# Mutating a minibinder against a freshwater metagenome protein

The target is an unannotated protein from a freshwater metagenome, possibly just one domain of it.

Target sequence: MMPDGFTGYPDFLALPEAQGALLSFTGLSIDQFPKGGAAEKFQADYLAEYGEAPTSSFSVYGAAAAQVLLKAIAASDGTRKGVFEAMKGIVVPAEESVVGTELRFDENGDIVSRDITILNVTDNKETFVTKITVK

Starting binder sequence: SDELSKYVVKALLEIAPASGEKVTEVAESFVESLESDPDNFAEKALEALEQILEAMDDEDDSADNKIMKFALKEQIEAFKDS

Modelled complex:
């Protein structure tokens, strides 16, 4: 099983030795995002703008980090210390989240996720295998 | 105390690597400015996100770049409208 830093990298996926590998990333694949909230709205807005649905969840999780940061900024006095204290406690509820699940940072500065997506490399592409949900 | 910058830098650097060299340069410049004006940190963080978004307009339109650019734009606009 490969670390999640390899997902979405065409040069890696094309390697003969990568075929058959299992990959993981912390988070949901985009077709697994919950419906009915900001995540569905984002995908609809993206489709309206580009004429195609978004297909990669990795980039959406980058924006989710910005979503948490901006919410923390809004809840702070605007100082470095104030933003830091806000980030410790800030929570983006699932219905407001761009990925459809609750967002917060852990002690390492990573977005907390209960879901891990497992992919298989086949024919130079990532194929969904399963989702693992942990507590 | 160094943990504070870890949270902010981590968020920015997760955005930057998908977007290329120009965006990385903007993120690095932001990190350097954090110590110079800690009382206006939120303003500087917002400025950095806006500059990252602008730099992404100058990069190619890979699928990852389009997704992140569009999502970041929506987040910044929602913040400014609140």
């Amino acid at each position: 099983m490969m670390p999640d830093g390899f997902t979405g990298y065409p040069d890696f996926l094309a390697l003969p030795e990568a075929q058959g590998a299992l990959l993981s990333f912390t988070g949901l694949s985009i077709d697994q995002f919950p419906k009915g909230g900001a995540a569905e709205k984002f995908q609809a807005d993206y489709l309206a703008e580009y004429g195609e649905a978004p297909t990669s969840s990795f980039s959406v999780y980058g924006a989710a980090a910005a979503q948490v940061l901006l919410k923390a900024i809004a809840a702070s006095d605007g100082t470095r210390k104030g933003v830091f204290e806000a980030m410790k406690g800030i929570v983006v509820p699932a219905e407001e989240s761009v990925v459809g699940t609750e967002l917060r940072f852990d002690e390492n500065g990573d977005i907390v996720s209960r879901d891990i997506t497992i992919l298989n490399v086949t024919d130079n592409k990532e194929t969904f295998v399963t989702k693992i949900t942990v507590k | 105390s160094d943990e504070l910058s870890k949270y902010v830098v981590k968020a920015l650097l997760e955005i930057a690597p998908a977007s290329g060299e120009k965006v990385t340069e903007v993120a690095e410049s932001f990190v350097e400015s954090l110590e110079s004006d800690p009382d206006n940190f939120a303003e500087k963080a917002l400025e950095a996100l806006e500059q990252i978004l602008e730099a992404m307009d100058d990069e190619d339109d890979s699928a990852d770049n389009k997704i992140m650019k569009f999502a970041l734009k929506e987040q910044i606009e929602a913040f400014k409208d609140s």

No binding was measured; all structures and outcomes here are computed predictions.

1. The first mutant of the starting binder combines E3R and L72V. E3, in helix 1, rests on target F84, and L72, in helix 4, grazes target A63 and A66. The pair is predicted to be a setback, so the starting design stays as the current lead. R3 hydrogen-bonds to the backbone of target E107, V72 sits on target A63, and binder Y7 loses target F105. Weaker packing around target F84 and F105 may be the cost, though neither mutation is tested alone.

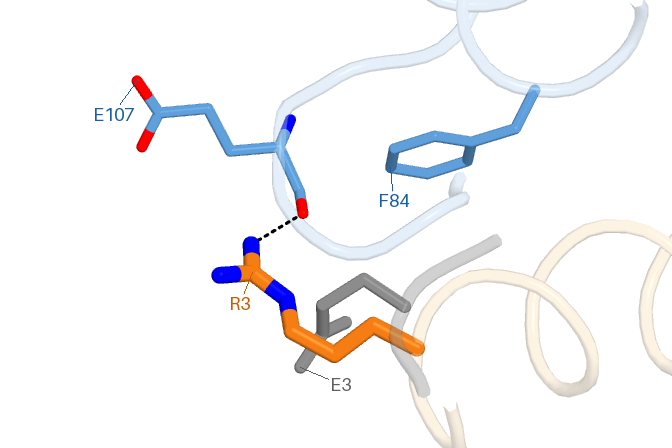
Binder E3R near target F84 and E107, with the old side chain in gray, the new one in orange and target residues in blue. Only one of the repeated predictions is pictured each time, with dashes for its possible hydrogen bonds; the description keeps to bonds found in a majority of the models.

2. E74R reverses a charge in helix 4, where E74 lies close to the likewise negative target D45. Predicted affinity roughly matches that of the current lead, which is retained. R74 packs against target D45 and forms a salt bridge with it. That looks favorable, but water may screen the charges enough that the pairing matters little.

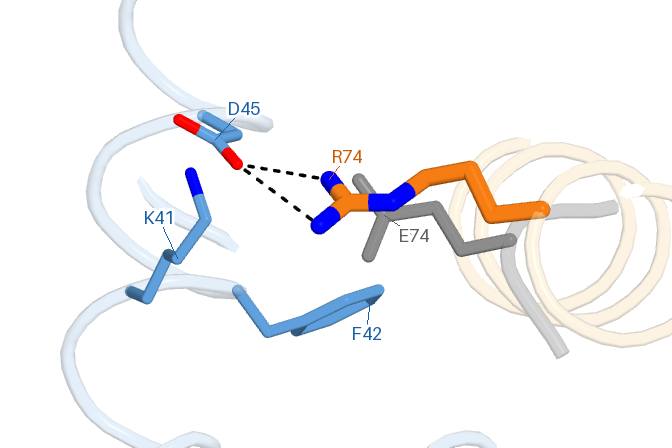
Binder E74R with target K41, F42 and D45.

3. P38E comes with A71G. Loop residue P38 lies against target R80, their backbones hydrogen-bonded, while A71 in helix 4 touches target F42. For predicted binding the pair is beneficial, and it becomes the current lead. E38 keeps both interactions and adds a salt bridge to target R80. G71 hardly reaches target F42, which binder I67 now contacts. Either the charge pairing or a closer fit of helix 4 could explain the gain.

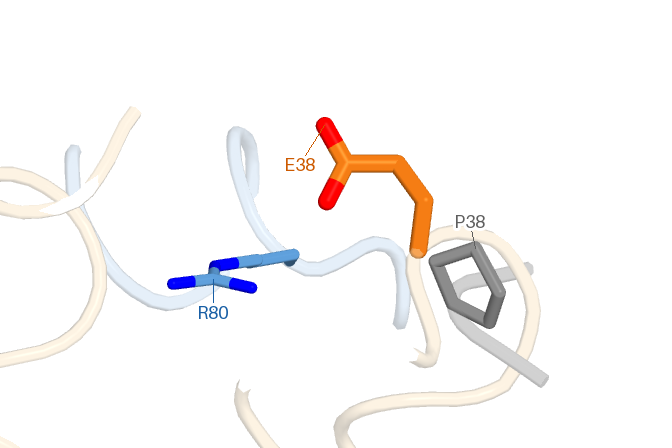
Binder P38E with target R80.

4. This mutant carries F41A and K66R. F41, in helix 3, leans on target T79, R80 and V83 and makes a backbone hydrogen bond to target G78. K66, in helix 4, lies along target Y46 and Y50 and pairs with target E52. The mutant is predicted to be an improvement and takes over as the current lead. A41 retains the backbone bond and the contact with target R80. R66 keeps target Y50 and the salt bridge, and hydrogen-bonds to target Y46. Arginine's extra hydrogen-bond donors may help, as may shedding a bulky ring, but the two effects cannot be separated.

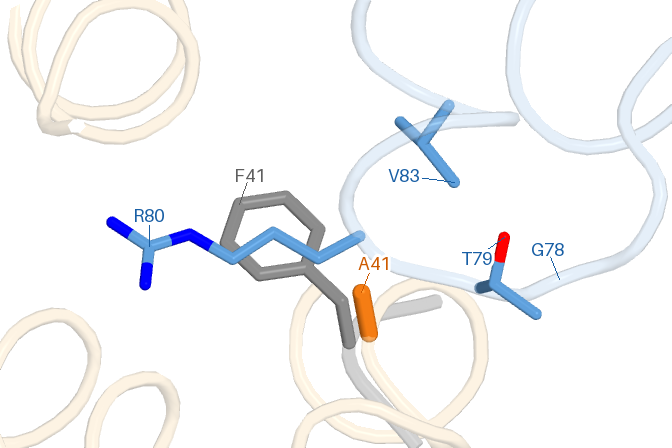
Binder F41A with target G78, T79, R80 and V83.

5. R66Q is paired with F79L. R66 engages target Y46, Y50 and E52, and F79 in helix 4 covers target L70, I73 and A74. Computed affinity is about level with the current lead, and neither mutation is kept. Q66 holds both tyrosines without the salt bridge, while L79 only brushes target L70 and A74. The salt bridge seems dispensable, although new packing elsewhere, such as binder L12 on target L69, could mask a loss.

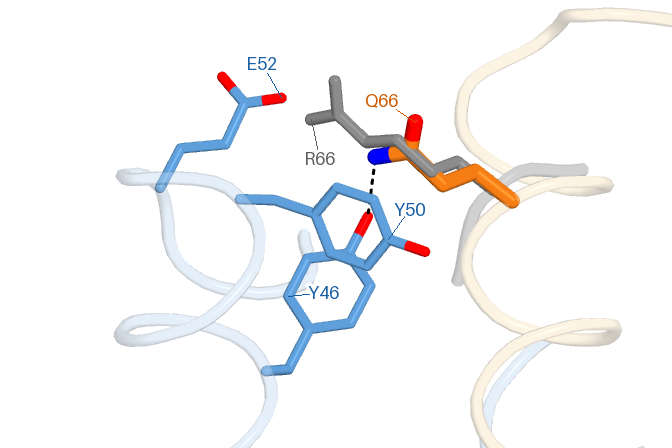
Binder R66Q with target Y46, Y50 and E52.

6. E14F alters a helix 1 residue that skims target Y61, G62 and A65. As far as predicted binding goes, it is neutral, and the current lead stands. F14 settles on target A65 and I111, but binder D64 loses its backbone hydrogen bond to target S59 and binder I67 leaves target F42. The gains and losses may cancel.

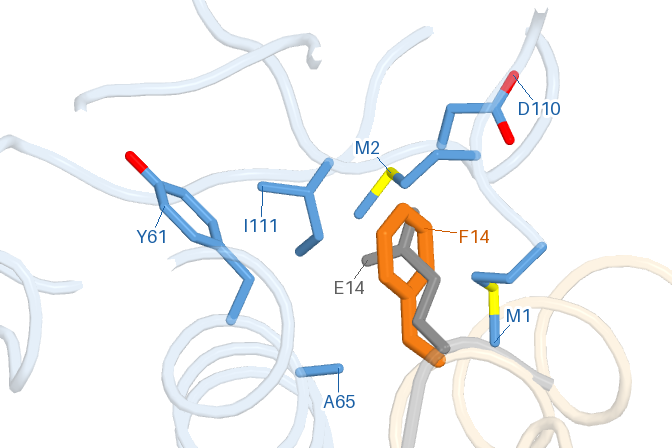
Binder E14F with target M1, M2, Y61, A65, D110 and I111.

7. Next are Y7V and Q75L. Y7, in helix 1, spreads across target F84, M87, K88, F105 and G109 and hydrogen-bonds to the backbone of target D106. Q75, in helix 4, meets target A66 and Q67. The prediction is probably a setback, and the pair is dropped. V7 reaches only target M87, while L75 contacts target A63 and Q67. Valine appears too short to replace the ring, though Q75L may contribute.

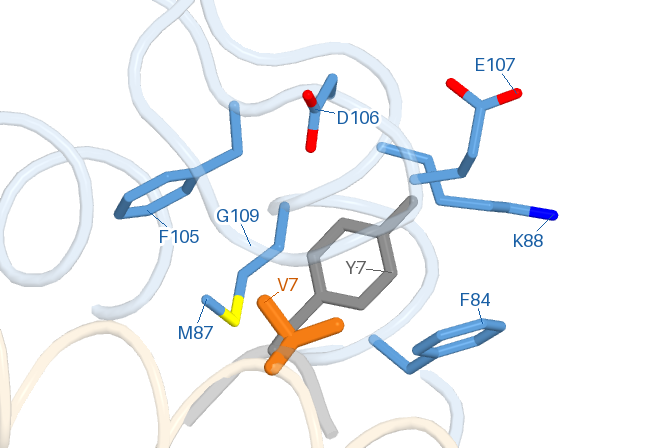
Binder Y7V with target F84, M87, K88, F105, D106, E107 and G109.

8. L49F enlarges a helix 3 residue that rests on target L69 and L70. Modelled affinity is similar to that of the current lead, so leucine stays. F49 extends to target A66 as well, while binder Y7 loses target F105 and its hydrogen bond to target D106. This nonpolar patch seems to accept a ring, perhaps at the expense of the fit of helix 1.

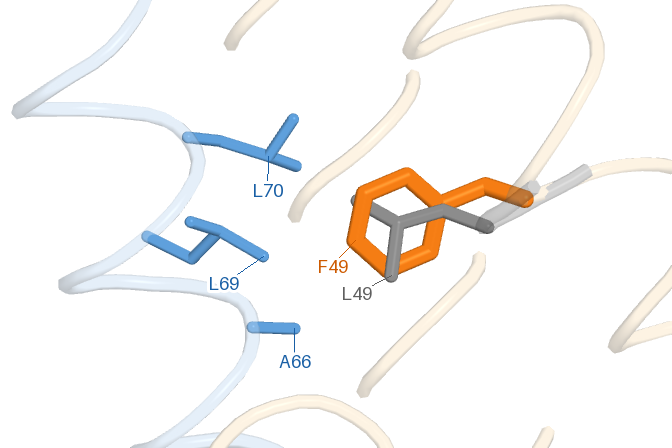
Binder L49F with target A66, L69 and L70.

9. K6L accompanies F70W. K6, in helix 1, touches target N108, and F70, in helix 4, nestles among target F42, D45, Y46, E49 and Y50. The combination is detrimental to predicted binding and is set aside. L6 keeps only a faint contact with target N108, and W70 has the same neighbors as F70. The larger ring may fit less comfortably, but the contacts do not clearly explain the decline.

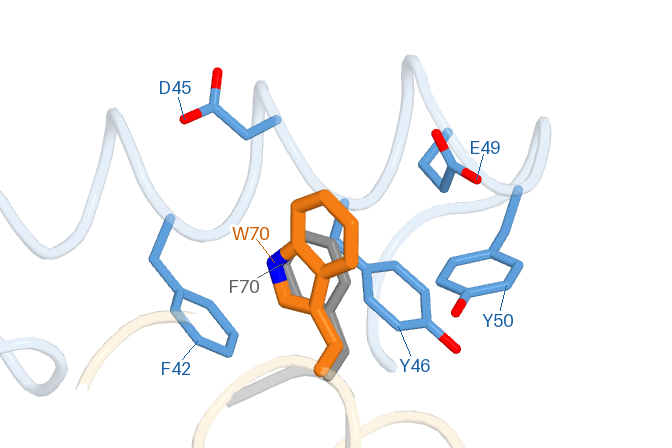
Binder F70W with target F42, D45, Y46, E49 and Y50.

10. This mutant has A41I and E74K. A41 contacts target R80 and the backbone of target G78, while E74 faces target D45. The pair is predicted to be a wash, leaving the current lead in place. I41 packs against target I73 and G78 without the backbone hydrogen bond, and K74 scarcely meets target D45. As with E74R, removing the apparent repulsion brings no evident reward.

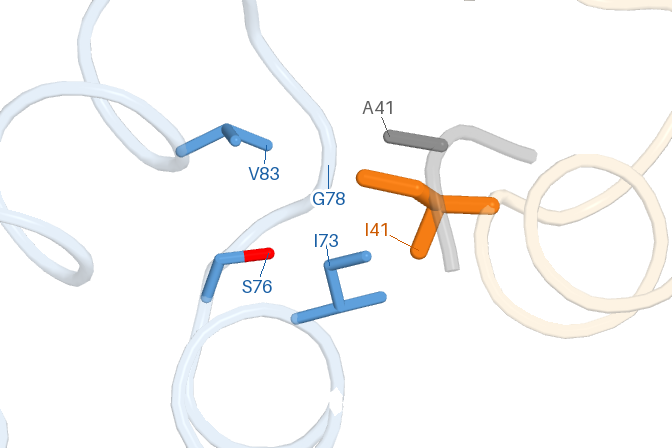
Binder A41I with target I73, S76, G78 and V83, the old binder laid onto the new pose.

11. L46I is combined with F70Q. L46, in helix 3, lightly touches target L70 and I73, while F70 sits against target F42, D45, Y46, E49 and Y50. Predicted affinity falls relative to the current lead, and the mutant is discarded. I46 has no stable target contact, and Q70 keeps only target F42 and Y46. Putting a polar amide among aromatic rings is the more plausible cause, although L46I is not ruled out.

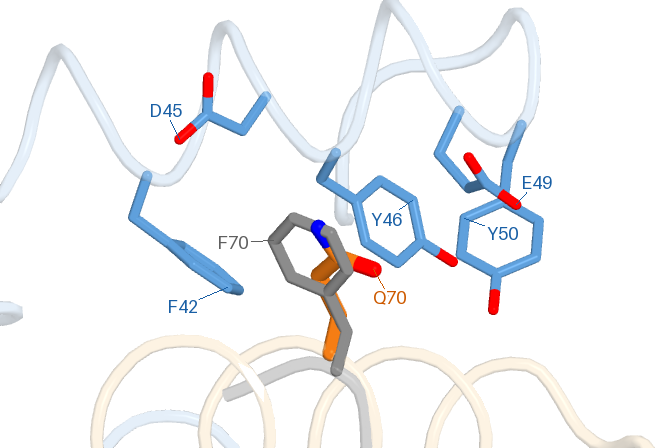
Binder F70Q with target F42, D45, Y46, E49 and Y50.

12. I15D and L46G go in together. I15, in helix 1, rests on target A66, and L46 grazes target L70 and I73. For predicted binding the pair is strongly detrimental, and the current lead is unchanged. D15 hovers near target F58, S59, Y61, G62 and I111, while G46 makes no lasting target contact. A carboxylate is costly to bury on a largely nonpolar surface, and glycine can destabilize a helix and hollow out the binder's core. Either or both may be at work.

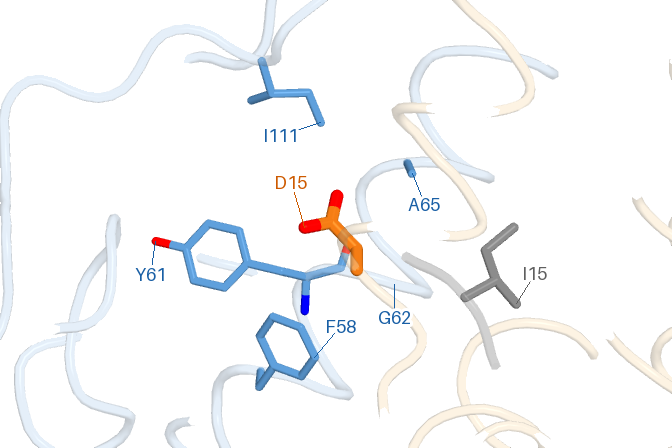
Binder I15D with target F58, Y61, G62, A65 and I111, the old binder laid onto the new pose.

13. P17M is paired with G71V. Loop residue P17 lies on target F58, and G71 just skirts target F42 and A63. The mutant is predicted to be a setback and is not kept. M17 only brushes target Y9. V71 presses on target F42, A63 and V98, while binder I67 loses target F42. The branched valine may crowd a tight spot, though losing the rigid proline could also matter.

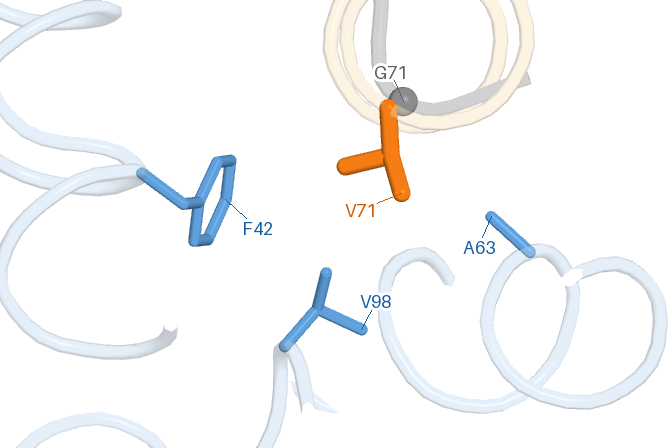
Binder G71V with target F42, A63 and V98.

14. This mutant combines R66W and E74R. R66 interacts with target Y46, Y50 and E52, and E74 lies beside target D45. Computed affinity drops far below that of the current lead, and both mutations are abandoned. W66 retains only target Y50. R74 pairs with target D45 but also approaches the positive target K41. Since E74R alone was neutral on an earlier design, suspicion falls mainly on the tryptophan, whose bulk may not suit this site.

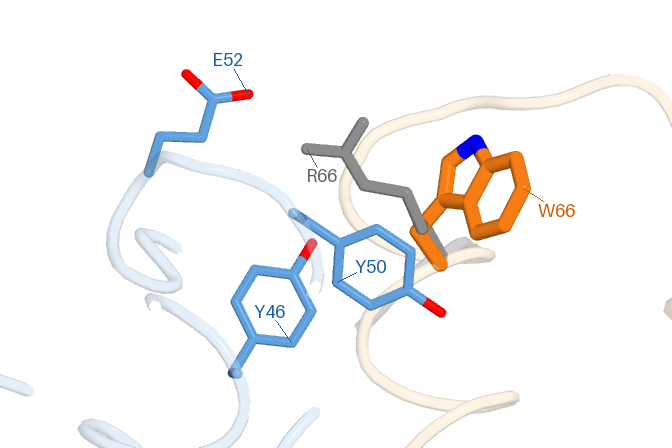
Binder R66W with target Y46, Y50 and E52.

15. M68A shortens a helix 4 residue that lies against target S59 and G62. As far as predicted binding goes, it is beneficial, and it is carried forward in the current lead. A68 makes only slight contact with target S59, while neighboring binder I67 gains target S56. Removing the long, flexible methionine may let the helix seat better against these small target residues.

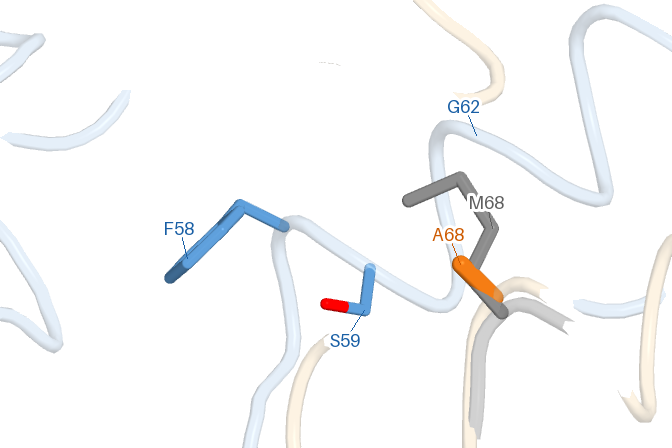
Binder M68A with target F58, S59 and G62.

16. A42M and L46F both enlarge helix 3 residues. A42 grazes target I73, and L46 now has no consistent target contact. The pair is predicted to be a wash, so the current lead stays. M42 reaches target I73 and A74, and F46 reaches target L70, while binder V8 loses target M87. There appears to be room for bulk here, but little to gain from it.

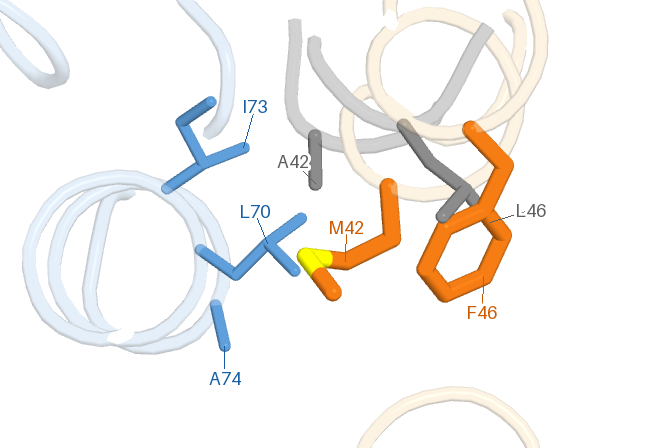
Binder A42M and L46F with target L70, I73 and A74, the old binder laid onto the new pose.

17. S5P comes with R66N. S5, in helix 1, stays clear of the target, while R66 lies on target Y50 and pairs with target E52. Predicted affinity is about equal to that of the current lead, which is kept. P5 touches target R80, and binder D2 gains target R80 and F84. N66 packs against target Y46 and Y50. As with glutamine, an uncharged polar residue seems adequate at 66, unless the new helix 1 contacts are compensating.

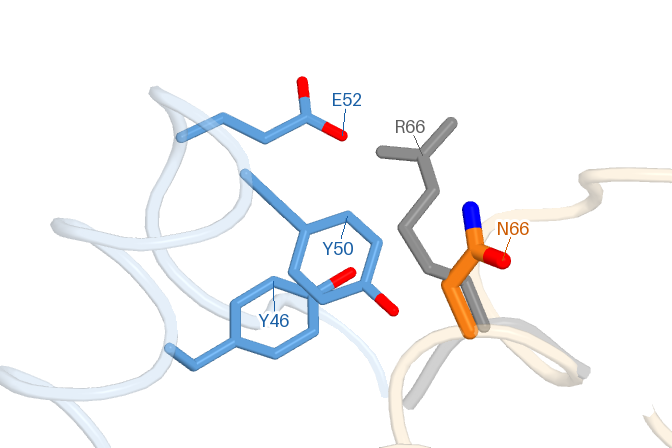
Binder R66N with target Y46, Y50 and E52.

18. Y7W is combined with E38L. Y7 covers target F84, M87, K88, F105 and G109 and hydrogen-bonds to the backbone of target D106 and E107. E38 by now only brushes target T79. For predicted binding the pair is neutral and is not adopted. W7 covers the same patch plus target E107 and N108, without the hydrogen bonds, and L38 loses touch with the target. Broad aromatic packing at 7 seems to matter more than the hydroxyl, and the charge at 38 appears expendable in this pose.

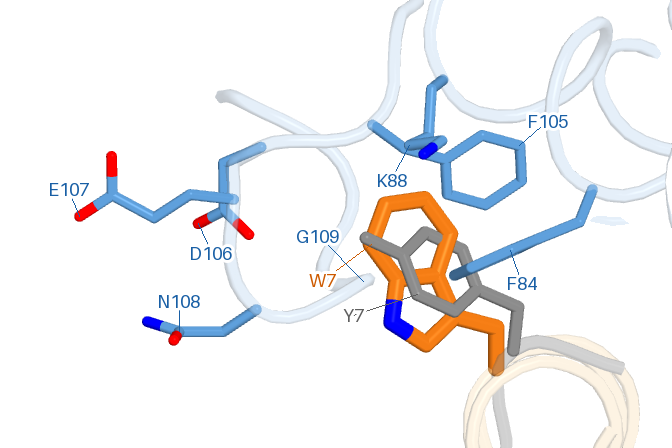
Binder Y7W with target F84, K88, F105, D106, E107, N108 and G109.

19. This mutant carries I15V and A63M. I15 contacts target G62 and A66, and A63, in helix 4, skims target Y46 and T55. The pair is predicted to be a wash, and the current lead holds. V15 keeps target A66, while M63 stretches over target E52, P54 and T55. A smaller nonpolar residue seems acceptable at 15, and the added contact at 63 may be too exposed to count for much.

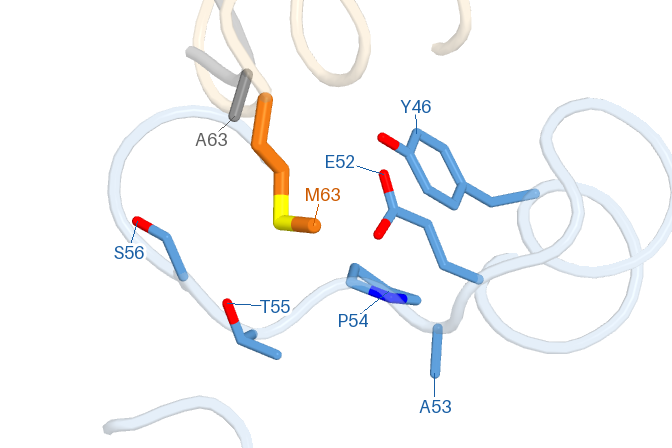
Binder A63M with target Y46, E52, A53, P54, T55 and S56.

The best design is mutant 15, which carries P38E, F41A, K66R, M68A and A71G. It is predicted to bind far better than the starting design, with a confidently modelled interface.

Final binder sequence: SDELSKYVVKALLEIAPASGEKVTEVAESFVESLESDEDNAAEKALEALEQILEAMDDEDDSADNRIAKFGLKEQIEAFKDS

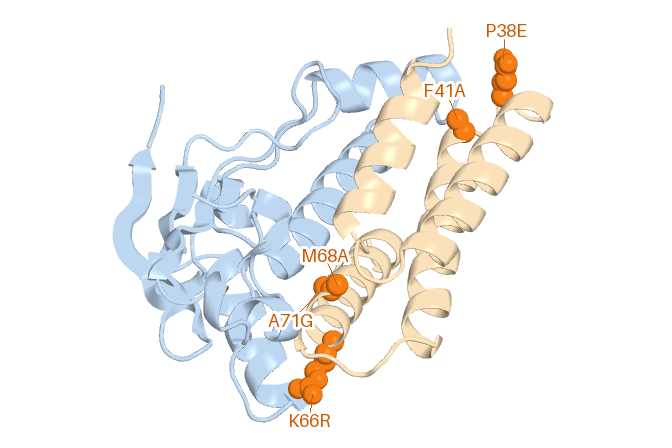
The final complex, with the target in pale blue, the binder in pale orange and side chains that differ from the start as orange spheres.

The predictions favor an interface carried by helices 1 and 4. In helix 1, they favor a large aromatic at 7, tyrosine or tryptophan, over target F84, M87 and F105, and a nonpolar residue at 15 against target A66. Binder L4 packs alongside, and binder K10 pairs with target D110. In helix 4, they favor phenylalanine at 70 among target F42, Y46 and Y50, and a polar residue at 66. Binder D64 and I67, never varied, hold the stretch around target S56 and S59. Binder L49 and F79 cover target L70.

Small residues are favored where helix 4 approaches the target: alanine at 68, the only gain traced to a single mutation, and possibly glycine at 71. Extra bulk at 14, 42, 46, 49 or 63 and a positive charge at 74 bring no predicted advantage. On the evidence of paired mutations, the predictions argue against aspartate at 15, glycine at 46, tryptophan at 66, tryptophan or glutamine at 70, valine at 71 and, less certainly, valine at 7.